# Reworking a nanobody against Bacillaceae holo-[acyl-carrier-protein] synthase

Near the end of the target chain, a lysine sits beside a greasy strand, offering a binder both a positive charge and a hydrophobic surface to cover. The target is holo-[acyl-carrier-protein] synthase from Bacillaceae, the enzyme that attaches the phosphopantetheine arm to acyl carrier protein. The binder is a nanobody.

Target sequence: MIIGIGIDLVEIPRIKGIIENKGSHFLQKVFTQKELAGAPLNPQRKIEYLAGRFAGKEAVAKAFGTGIGKQLNWKDIEISSLDSGKPIVVIKSTEVEKENLTIHISISHTKTIAIAKVIIEQI

Starting nanobody: QVQLVESGGRLVQTGGSLRLSCAASGDIPSDSVLGWFRQAPGKEREFVAAIIVFNQRPYYADSVAGRFTISRDNAKNTVALQMNSLKPEDTAIYYCAAIQFVGDSELEVYWGQGTQVTVSS

Predicted complex (target, then binder):
């Protein structure tokens, strides 16, 4: 049964600007090492990838009903990839109920925005 | 298929107000994003505002936040953009858009034909 839905978006140029201004600080605050290691080498593709994961983390937090904060912070949400490239969500926090939950995520972008959709399903 | 028809674009003076409207028809799932983008001469199309159908949550570009308001009209297939405190840099062709996920990882974007907004000094 579906128990939560989250949709979020972010402007890709906004993420590009933050990376250019704050670089490593922003990356280390928001993304896990696994997420950073998975990023494309091409600079434009890397920005799109990071914007997608950023929107994805926001959408996950909205689907849980918490938003990004003390219960579920940036690094508590890890969006990795299967070998196929399909994104999957791993929740690292003990502050949210995650037993018997399946988290479905879709991430894509236009030229200027990244959009993520999250559906939380109870088994 | 989604069809989008914009209206309301015209010439206004700096500081003025304008309301754009978009009639959306066809299949619009609840997880759709409806919104407005704009394209100024010589620039790329940029995001202005969006609303998510199922919860009506609005999103705004930083450049328009506090000045523009997106809403769905009482007829739930109509999206409006109220634009206040207009500036010359708001001059652009404004496009209504419907953004829908196709399967798990792809977006399909439907565009209207656009409506010209010109803000004179």
């Amino acid at each position: 049964m579906i128990i939560g839905i989250g949709i979020d978006l972010v402007e890709i140029p906004r993420i590009k600007g933050i990376i250019e201004n704050k670089g490593s600080h922003f990356l280390q605050k928001v993304f896990t090492q696994k997420e950073l290691a998975g990023a494309p080498l091409n600079p434009q593709r890397k920005i799109e990838y990071l914007a997608g994961r950023f929107a994805g983390k926001e959408a996950v937090a909205k689907a849980f009903g918490t938003g990004i904060g003390k219960q579920l912070n940036w690094k508590d949400i890890e969006i990795s990839s299967l070998d196929s490239g399909k994104p999957i969500v791993v929740i690292k926090s003990t502050e949210v109920e995650k037993e018997n939950l399946t988290i479905h995520i879709s991430i894509s972008h236009t030229k200027t925005i990244a959009i993520a959709k999250v559906i939380i399903e109870q088994i | 298929q989604v069809q989008l028809v914009e209206s309301g674009g015209r010439l206004v003076q700096t500081g003025g107000s304008l309301r754009l409207s978009c009639a959306a028809s066809g299949d619009i799932p609840s997880d759709s994003v409806l919104g407005w983008f704009r394209q100024a001469p010589g620039k790329e199309r940029e995001f202005v505002a969006a609303i998510i159908v199922f919860n009506q949550r609005p999103y705004y570009a930083d450049s328009v936040a506090g000045r523009f308001t997106i809403s769905r009209d009482n007829a739930k297939n109509t999206v409006a953009l109220q634009m206040n405190s207009l500036k010359p840099e708001d001059t652009a062709i404004y496009y209504c858009a419907a953004i829908q996920f196709v399967g798990d990882s792809e977006l399909e974007v439907y565009w209207g034909q656009g409506t010209q907004v010109t803000v004179s000094s």

Residues are numbered sequentially along each chain shown, not by an antibody scheme. The complexes were modelled and binding was judged from those models; nothing here was measured.

The lysine is Lys117. In the starting model, the binder's Asp31, in CDR1, formed a salt bridge with it, while Phe101, in CDR3, packed against it and against target Ser106, Ile107, Ile115 and Ala116. Leu107, also in CDR3, covered target Ser108 and His109. CDR2 lay over a second strand: Ile52 and Phe54 packed on target Ile7, and Tyr59 reached target Asp8, Leu9 and Lys62. Each variant below was built on the working design of its moment.

## D31E and D104Y

With D31E and D104Y installed, the binder was predicted to be equivalent to the working design, which stayed as it was. Asp31 had held target Lys117 by a salt bridge; Glu31 only packed on it. In CDR3, Asp104 had paired with target Lys86, and its backbone had bonded to Ser106. Tyr104 instead packed on Lys86 and Pro87, with a backbone hydrogen bond to Ile107. The new contacts, including backbone hydrogen bonds from binder Gly103 to Ser106 and Asp62 to Glu11, may have offset the lost charge pairs.

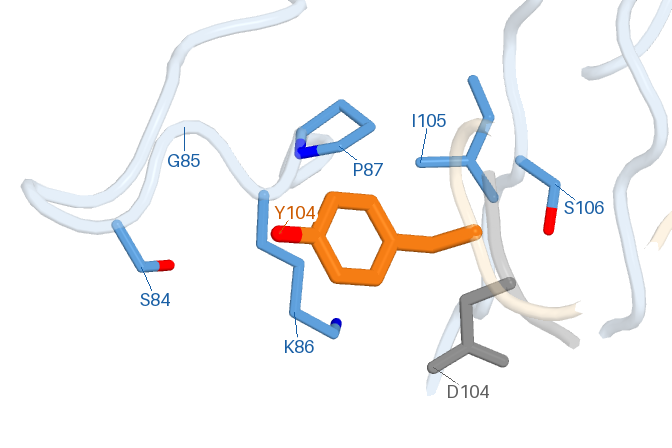
D104Y beside target residues Lys86, Pro87 and Ser106, with the old side chain in gray, the new one in orange and the target in blue. Here and below, any dashes link polar atoms that lie close in one sampled model; a bond that most other predictions lack is treated as absent in the text.

## Y59L and F101Y

The variant carrying Y59L and F101Y was modelled as a far worse binder than the working design, so neither substitution was kept. Tyr59, in CDR2, had hydrogen-bonded to target Asp8, Lys62 and the backbone of Ile7. Phe101 had filled the greasy CDR3 contact around Ile107 and Ile115. Leucine cannot make the tyrosine's side-chain hydrogen bonds, and F101Y adds a polar hydroxyl to a largely hydrophobic contact. Either could have hurt, but the model gave no trustworthy placement for the variant, so its contacts cannot settle the matter.

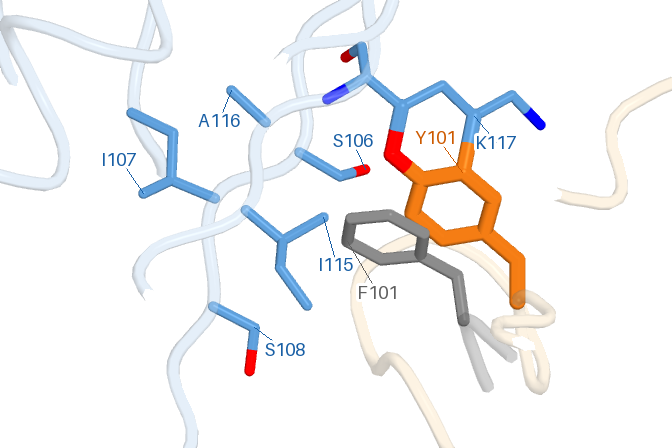
F101Y shown with target residues Ile107, Ile115, Ala116 and Lys117.

## N55D and R57H

Benchmarked against the working design, the variant with N55D and R57H ranked higher for predicted binding, and both substitutions were carried forward. Both positions lie in CDR2. Asn55 had made no steady contact, and Arg57 had sat close to target Lys62, positive near positive. Asp55 now lightly touched Ile7 and Lys62, and His57 lightly touched Lys62. The likely gain is electrostatic: a negative charge arrived near the lysine and a full positive one left. The two changes were not separated. The gain came despite the loss of Phe47's packing on Leu9 and Tyr59's hydrogen bond to the backbone of Ile7.

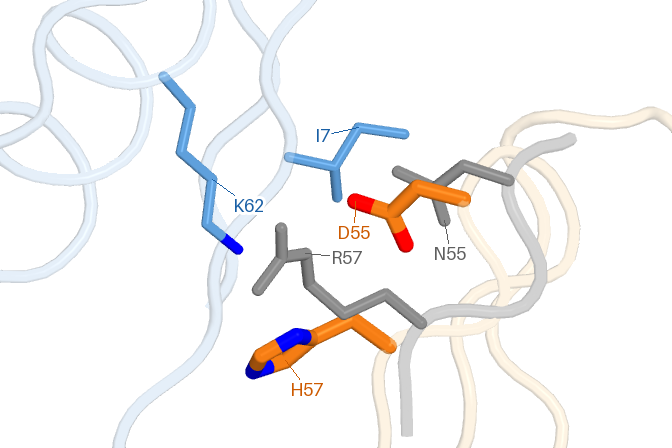
R57H and N55D beside target residues Ile7 and Lys62.

## I52V

Scoring I52V suggested unchanged binding to the target, and Ile52 was retained. This CDR2 side chain packed on target Ile7, and Val52 did the same. Valine is slightly smaller but equally greasy, which probably explains why the exchange was neutral.

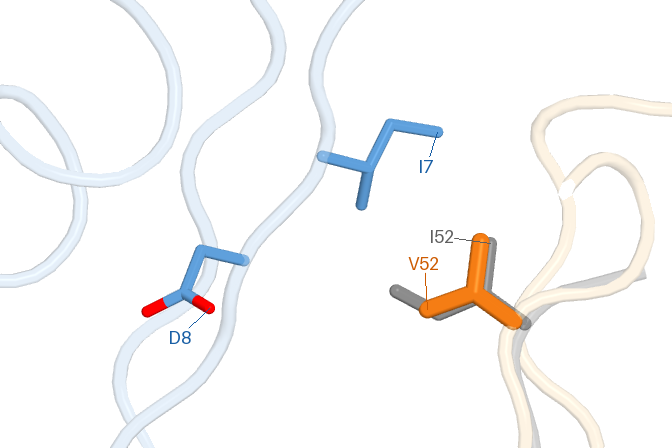
I52V shown with target residues Ile7 and Asp8.

## I52L and L107Y

With I52L and L107Y installed, the binder was predicted to be far inferior to the working design, and both substitutions were dropped. Leu52 still packed on target Ile7. In CDR3, Leu107 had packed on Ser108 and His109; Tyr107 kept those contacts, added Thr110, and hydrogen-bonded to the backbone of His109 and Thr110. On paper that is a richer interface, so the contacts do not explain the size of the drop. The one listed loss was Phe101's packing on target Ala116, and the pair leaves open which substitution was responsible.

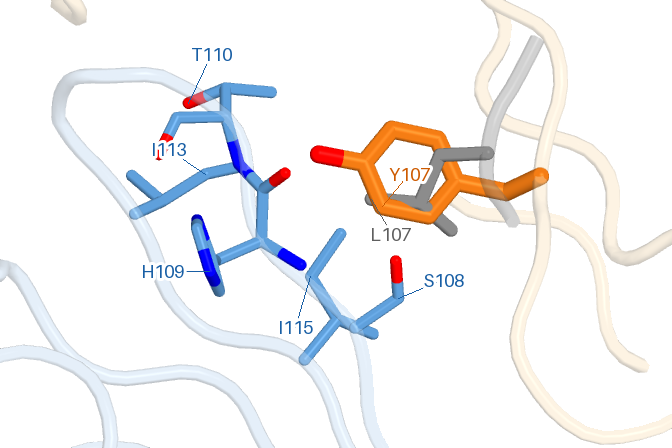
L107Y beside target residues Ser108, His109 and Thr110.

## L107F

The L107F variant was a predicted step back from the working design, and Leu107 stayed. Phe107 turned from His109 towards Ser106, Ile107 and Ile115, while still packing on Ser108. Meanwhile Phe101 lost its packing on Ala116, and the backbone of Ser105 lost its hydrogen bond to Ser108. A plausible reading is that the bulkier ring gained its own contacts at its neighbours' expense.

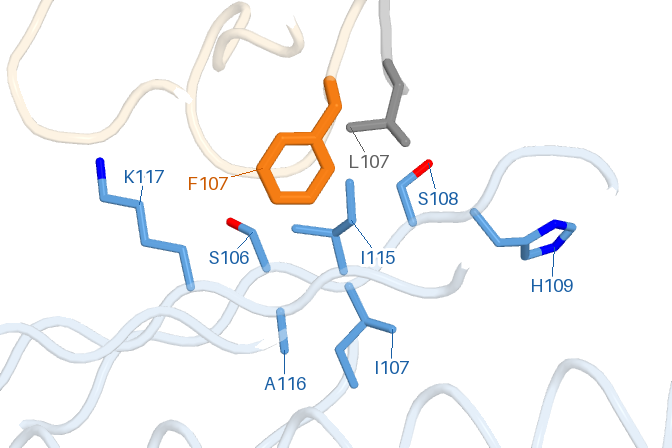
L107F shown with target residues Ser106, Ile107, Ser108 and Ile115.

## F101E

Benchmarked against the working design, the F101E variant ranked lower for predicted binding, and Phe101 remained. The phenylalanine had packed across Ser106, Ile107, Ile115, Ala116 and Lys117. Glu101 kept only Lys117, now through a salt bridge. That single charge pair apparently could not repay the lost hydrophobic cover, since a charged side chain is poorly suited to a surface lined with isoleucine and alanine.

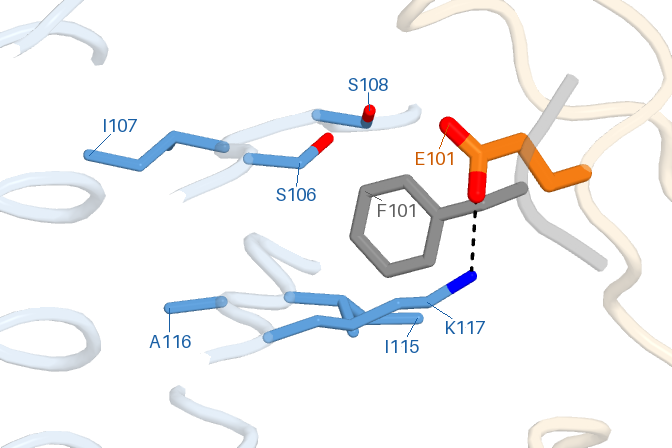
F101E beside target residues Ile107, Ile115, Ala116 and Lys117.

## D31E and D104L

Scoring D31E and D104L together suggested unchanged binding to the target, and the working design stood. Glu31 again lost the salt bridge to target Lys117, though it packed on both Lys117 and Ile7. In the working design's model, Asp104 no longer paired with Lys86 and only grazed Ser106 and Ile107. Leu104 placed a backbone hydrogen bond on Ser106, a contact that does not depend on the side chain's chemistry. That may be why so different a residue was tolerated.

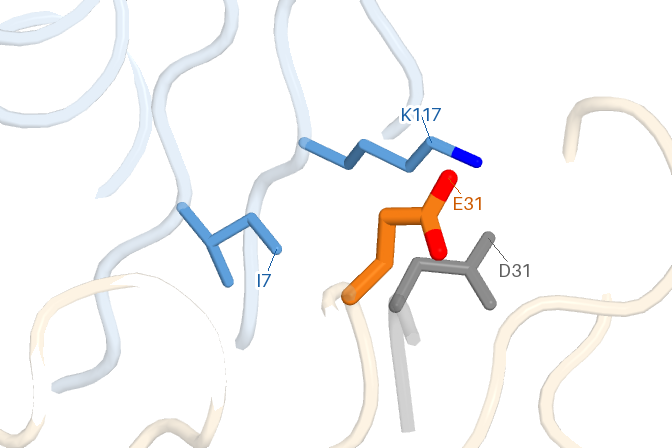
D31E shown with target residues Ile7 and Lys117.

## D55K and Y59W

With D55K and Y59W installed, the binder was predicted to be inferior to the working design, and both were rejected. Lys55 left Ile7 and Lys62 and merely brushed target Ile5. Trp59 packed on Ile7, Asp8 and Leu9 and kept a hydrogen bond to Asp8, but lost the one Tyr59 had made to Lys62. Elsewhere, Phe47 regained Leu9 and Leu107 gained Ile115, while Ile99 lost Ile115. Putting a positive charge back near Lys62 may have been costly, but the tryptophan could equally share the blame.

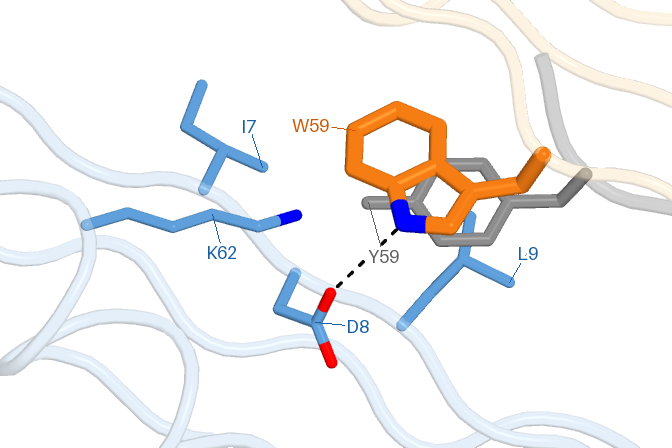
Y59W beside target residues Ile7, Asp8, Leu9 and Lys62.

## I52V and D104P

The variant with I52V and D104P showed no predicted change from the working design, so neither was adopted. Val52 packed on target Ile7 as isoleucine had. Pro104 made a backbone hydrogen bond to Ser106 where Asp104 had only light contact. The side chain at 104 again seemed to matter little.

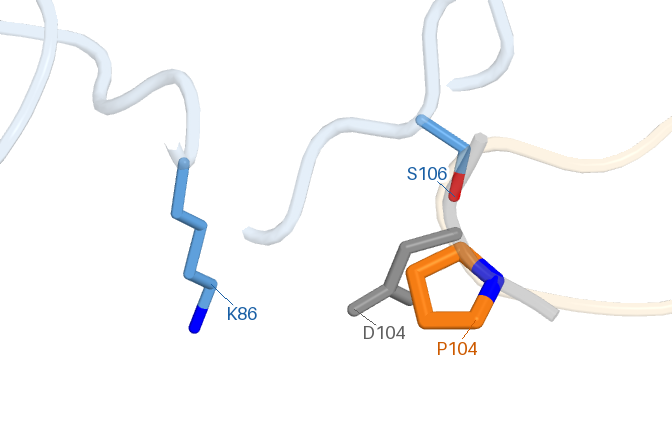
D104P shown with target residues Lys86 and Ser106.

## F101W

Benchmarked against the working design, the F101W variant ranked higher for predicted binding, and Trp101 was carried forward. It kept every target contact of Phe101 (Ser106, Ile107, Ile115, Ala116 and Lys117) and added Ser108. Around it, Ile52 gained packing on Asp8, Leu107 on Ile115 and Val109 on Thr110. The larger aromatic surface probably covers this greasy strand more completely.

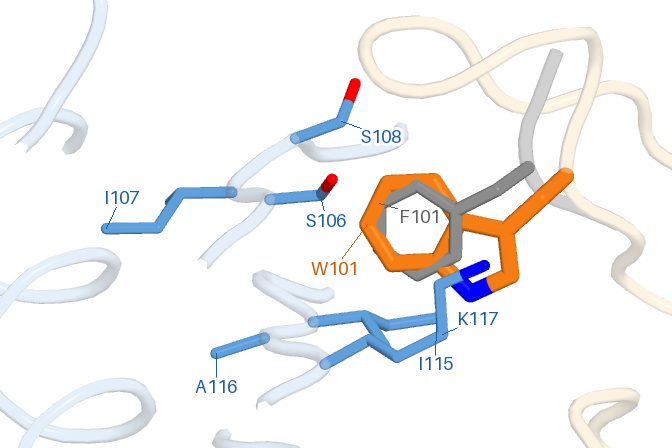
F101W beside target residues Ser106, Ile107, Ser108, Ile115, Ala116 and Lys117.

## E106L

Scoring E106L suggested unchanged binding to the target, and Glu106 was kept. This CDR3 residue only grazed target Ser108, and Leu106 did likewise. Ile52 gained packing on Leu9 and Phe54 on Ile7, without a predicted benefit. A side chain so lightly engaged probably has little influence either way.

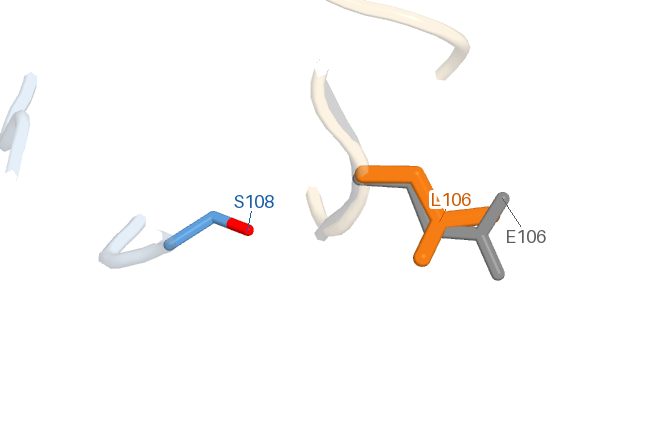
E106L shown with target residue Ser108.

## Y59H

With Y59H installed, the binder was predicted to be equivalent to the working design, which kept Tyr59. His59 held the hydrogen bond to target Asp8 and the packing on Leu9, but lost the hydrogen bond to Lys62. Val33, Ile52 and Phe54 picked up packing on Ile115, Leu9 and Ile7 respectively. Histidine is still a polar ring, which may be enough to serve both Asp8 and Leu9.

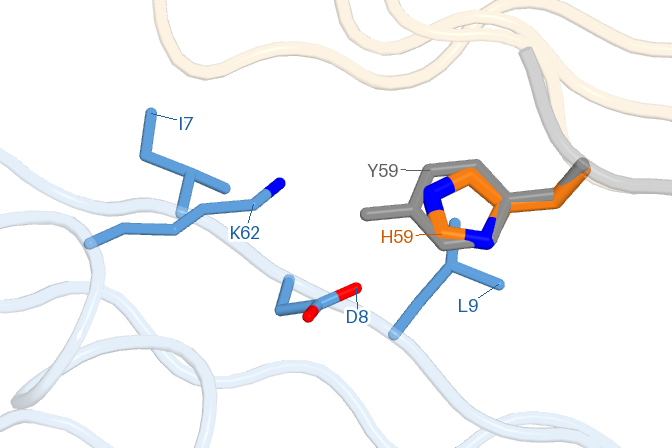
Y59H beside target residues Asp8, Leu9 and Lys62.

## Y59E

The Y59E variant was a predicted regression from the working design, and Tyr59 stayed. Glu59 still packed on target Leu9, but it brought a negative charge close to Asp8 and gave up the hydrogen bonds to Asp8 and Lys62. Repulsion between the two acids is the likeliest cause.

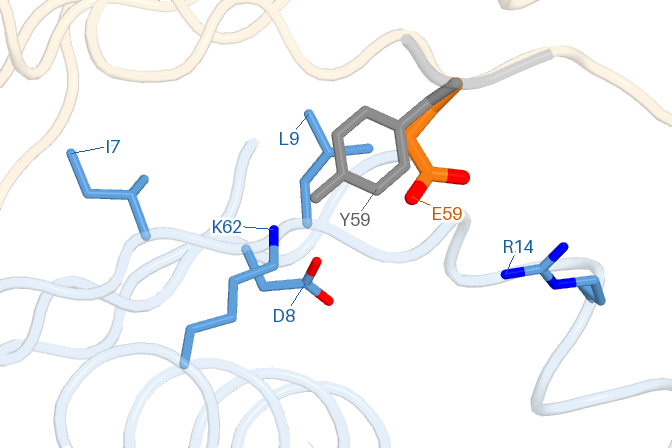
Y59E shown with target residues Asp8, Leu9 and Lys62.

## W101M

Benchmarked against the working design, the W101M variant ranked far lower for predicted binding, and Trp101 remained. Met101 still packed on Ser106, Ile107 and Ile115 but lost Ser108, Ala116 and Lys117. Val33 also lost Leu9, and both Ile99 and Val109 lost Thr110. Binder Asp62 now sat near target Glu11, like charge to like, and a renewed salt bridge from Asp104 to Lys86 did not compensate. Methionine is greasy but lacks the broad aromatic face, which probably accounts for much of the loss.

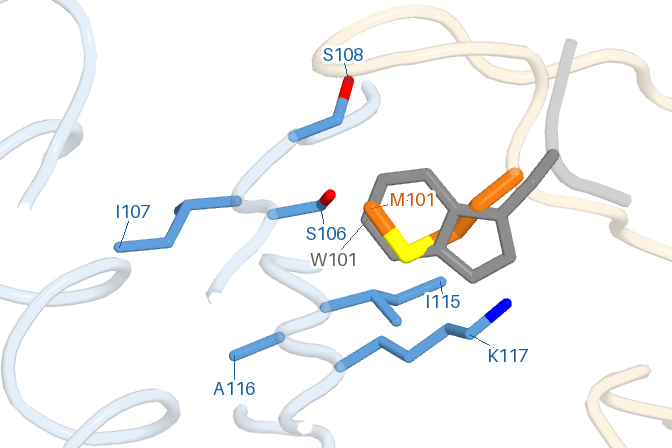
W101M beside target residues Ile107, Ser108, Ile115, Ala116 and Lys117.

## Y59P

Scoring Y59P suggested far poorer binding to the target, and the substitution was discarded. Pro59 only grazed Ile7, Asp8, Leu9 and Lys62, with no side-chain hydrogen bond to any of them. Phe47 lost Ile113, Ile52 lost Asp8, and Val33 exchanged Leu9 for Ile7 and Ile115. Binder Glu46 also came near target Glu11, an unfavorable pairing of like charges. Proline has no polar side-chain group to replace the tyrosine's hydroxyl, which probably contributed.

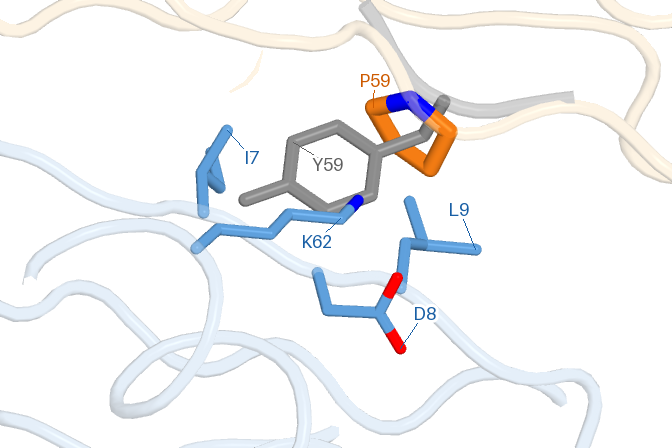
Y59P shown with target residues Ile7, Asp8, Leu9 and Lys62, the old binder laid onto the new pose.

## V33N and V109K

With V33N and V109K installed, the binder was predicted to be far inferior to the working design, and neither was kept. Val33, in CDR1, had packed on target Leu9, and Val109, in CDR3, on Thr110. Both substitutions exchanged a greasy side chain for a polar or charged one, a plausible cost at Leu9 especially. The model did not place this variant reliably, however, so the contacts cannot confirm that or divide the blame.

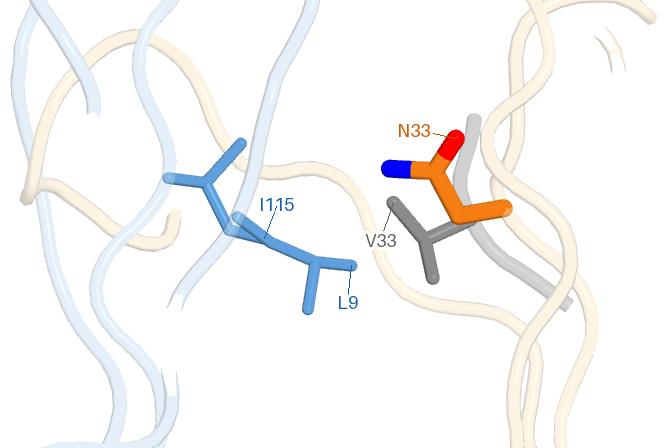
V33N beside target residues Leu9 and Ile115, the variant laid onto the earlier design's pose.

## The best design

The overall best was the starting nanobody with N55D, R57H and F101W. It was predicted to bind far better than the start, and its modelled interface was a confident one.

Final nanobody: QVQLVESGGRLVQTGGSLRLSCAASGDIPSDSVLGWFRQAPGKEREFVAAIIVFDQHPYYADSVAGRFTISRDNAKNTVALQMNSLKPEDTAIYYCAAIQWVGDSELEVYWGQGTQVTVSS

In that model, Asp55 formed a salt bridge with target Lys62, Asp31 with Lys117, Glu44 with Lys111 and Asp62 with Arg14. Trp101 covered the strand from Ser106 to Ser108 and its neighbours Ile115 to Lys117.

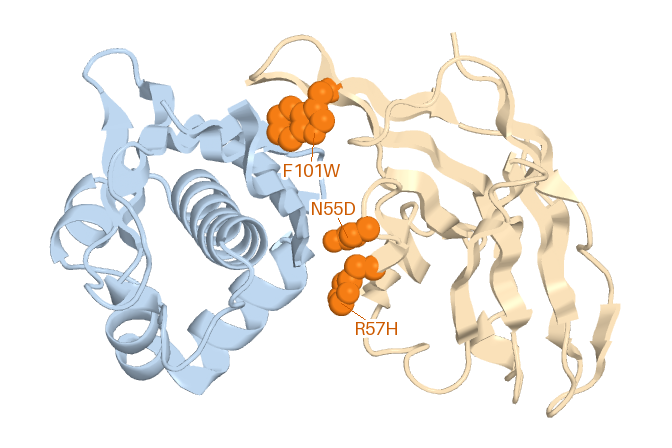
The whole final complex, target in pale blue and binder in pale orange, with the side chains that differ from the start as orange spheres.

## What this target wants from a binder

The predictions favor a broad aromatic side chain at binder position 101, against target Ile107, Ile115 and Ala116. Tryptophan ranked above phenylalanine, while glutamate and methionine both fell short. Tyrosine was tried only alongside Y59L, so its own effect is unknown.

At position 59, they favor a polar ring that can hydrogen-bond to target Asp8 and pack on Leu9. Tyrosine and histidine ranked alike; glutamate and proline ranked lower. Leucine and tryptophan also appeared in losing variants, but never alone.

Near target Lys62, the predictions favor negative charge at position 55 and no full positive charge at 57, though those two changes were only tested together. Position 107 appears to prefer leucine: phenylalanine ranked lower, and tyrosine did too, in company with I52L. At 52, valine matched isoleucine.

Positions 104 and 106 look permissive, and glutamate at 31 cost nothing visible in the two pairs that carried it. They are reasonable places to vary for other reasons, but weak places to seek affinity. The greasy residues at 33 and 109 are best left alone until each has been tested separately.

The broader caution is to avoid trading hydrophobic cover for a lone charge pair on the Ile107 and Ile115 surface, and to avoid placing acids beside Asp8. A longer list of contacts is not enough either, as L107Y with I52L showed. All of this remains a set of predictions until binding is measured.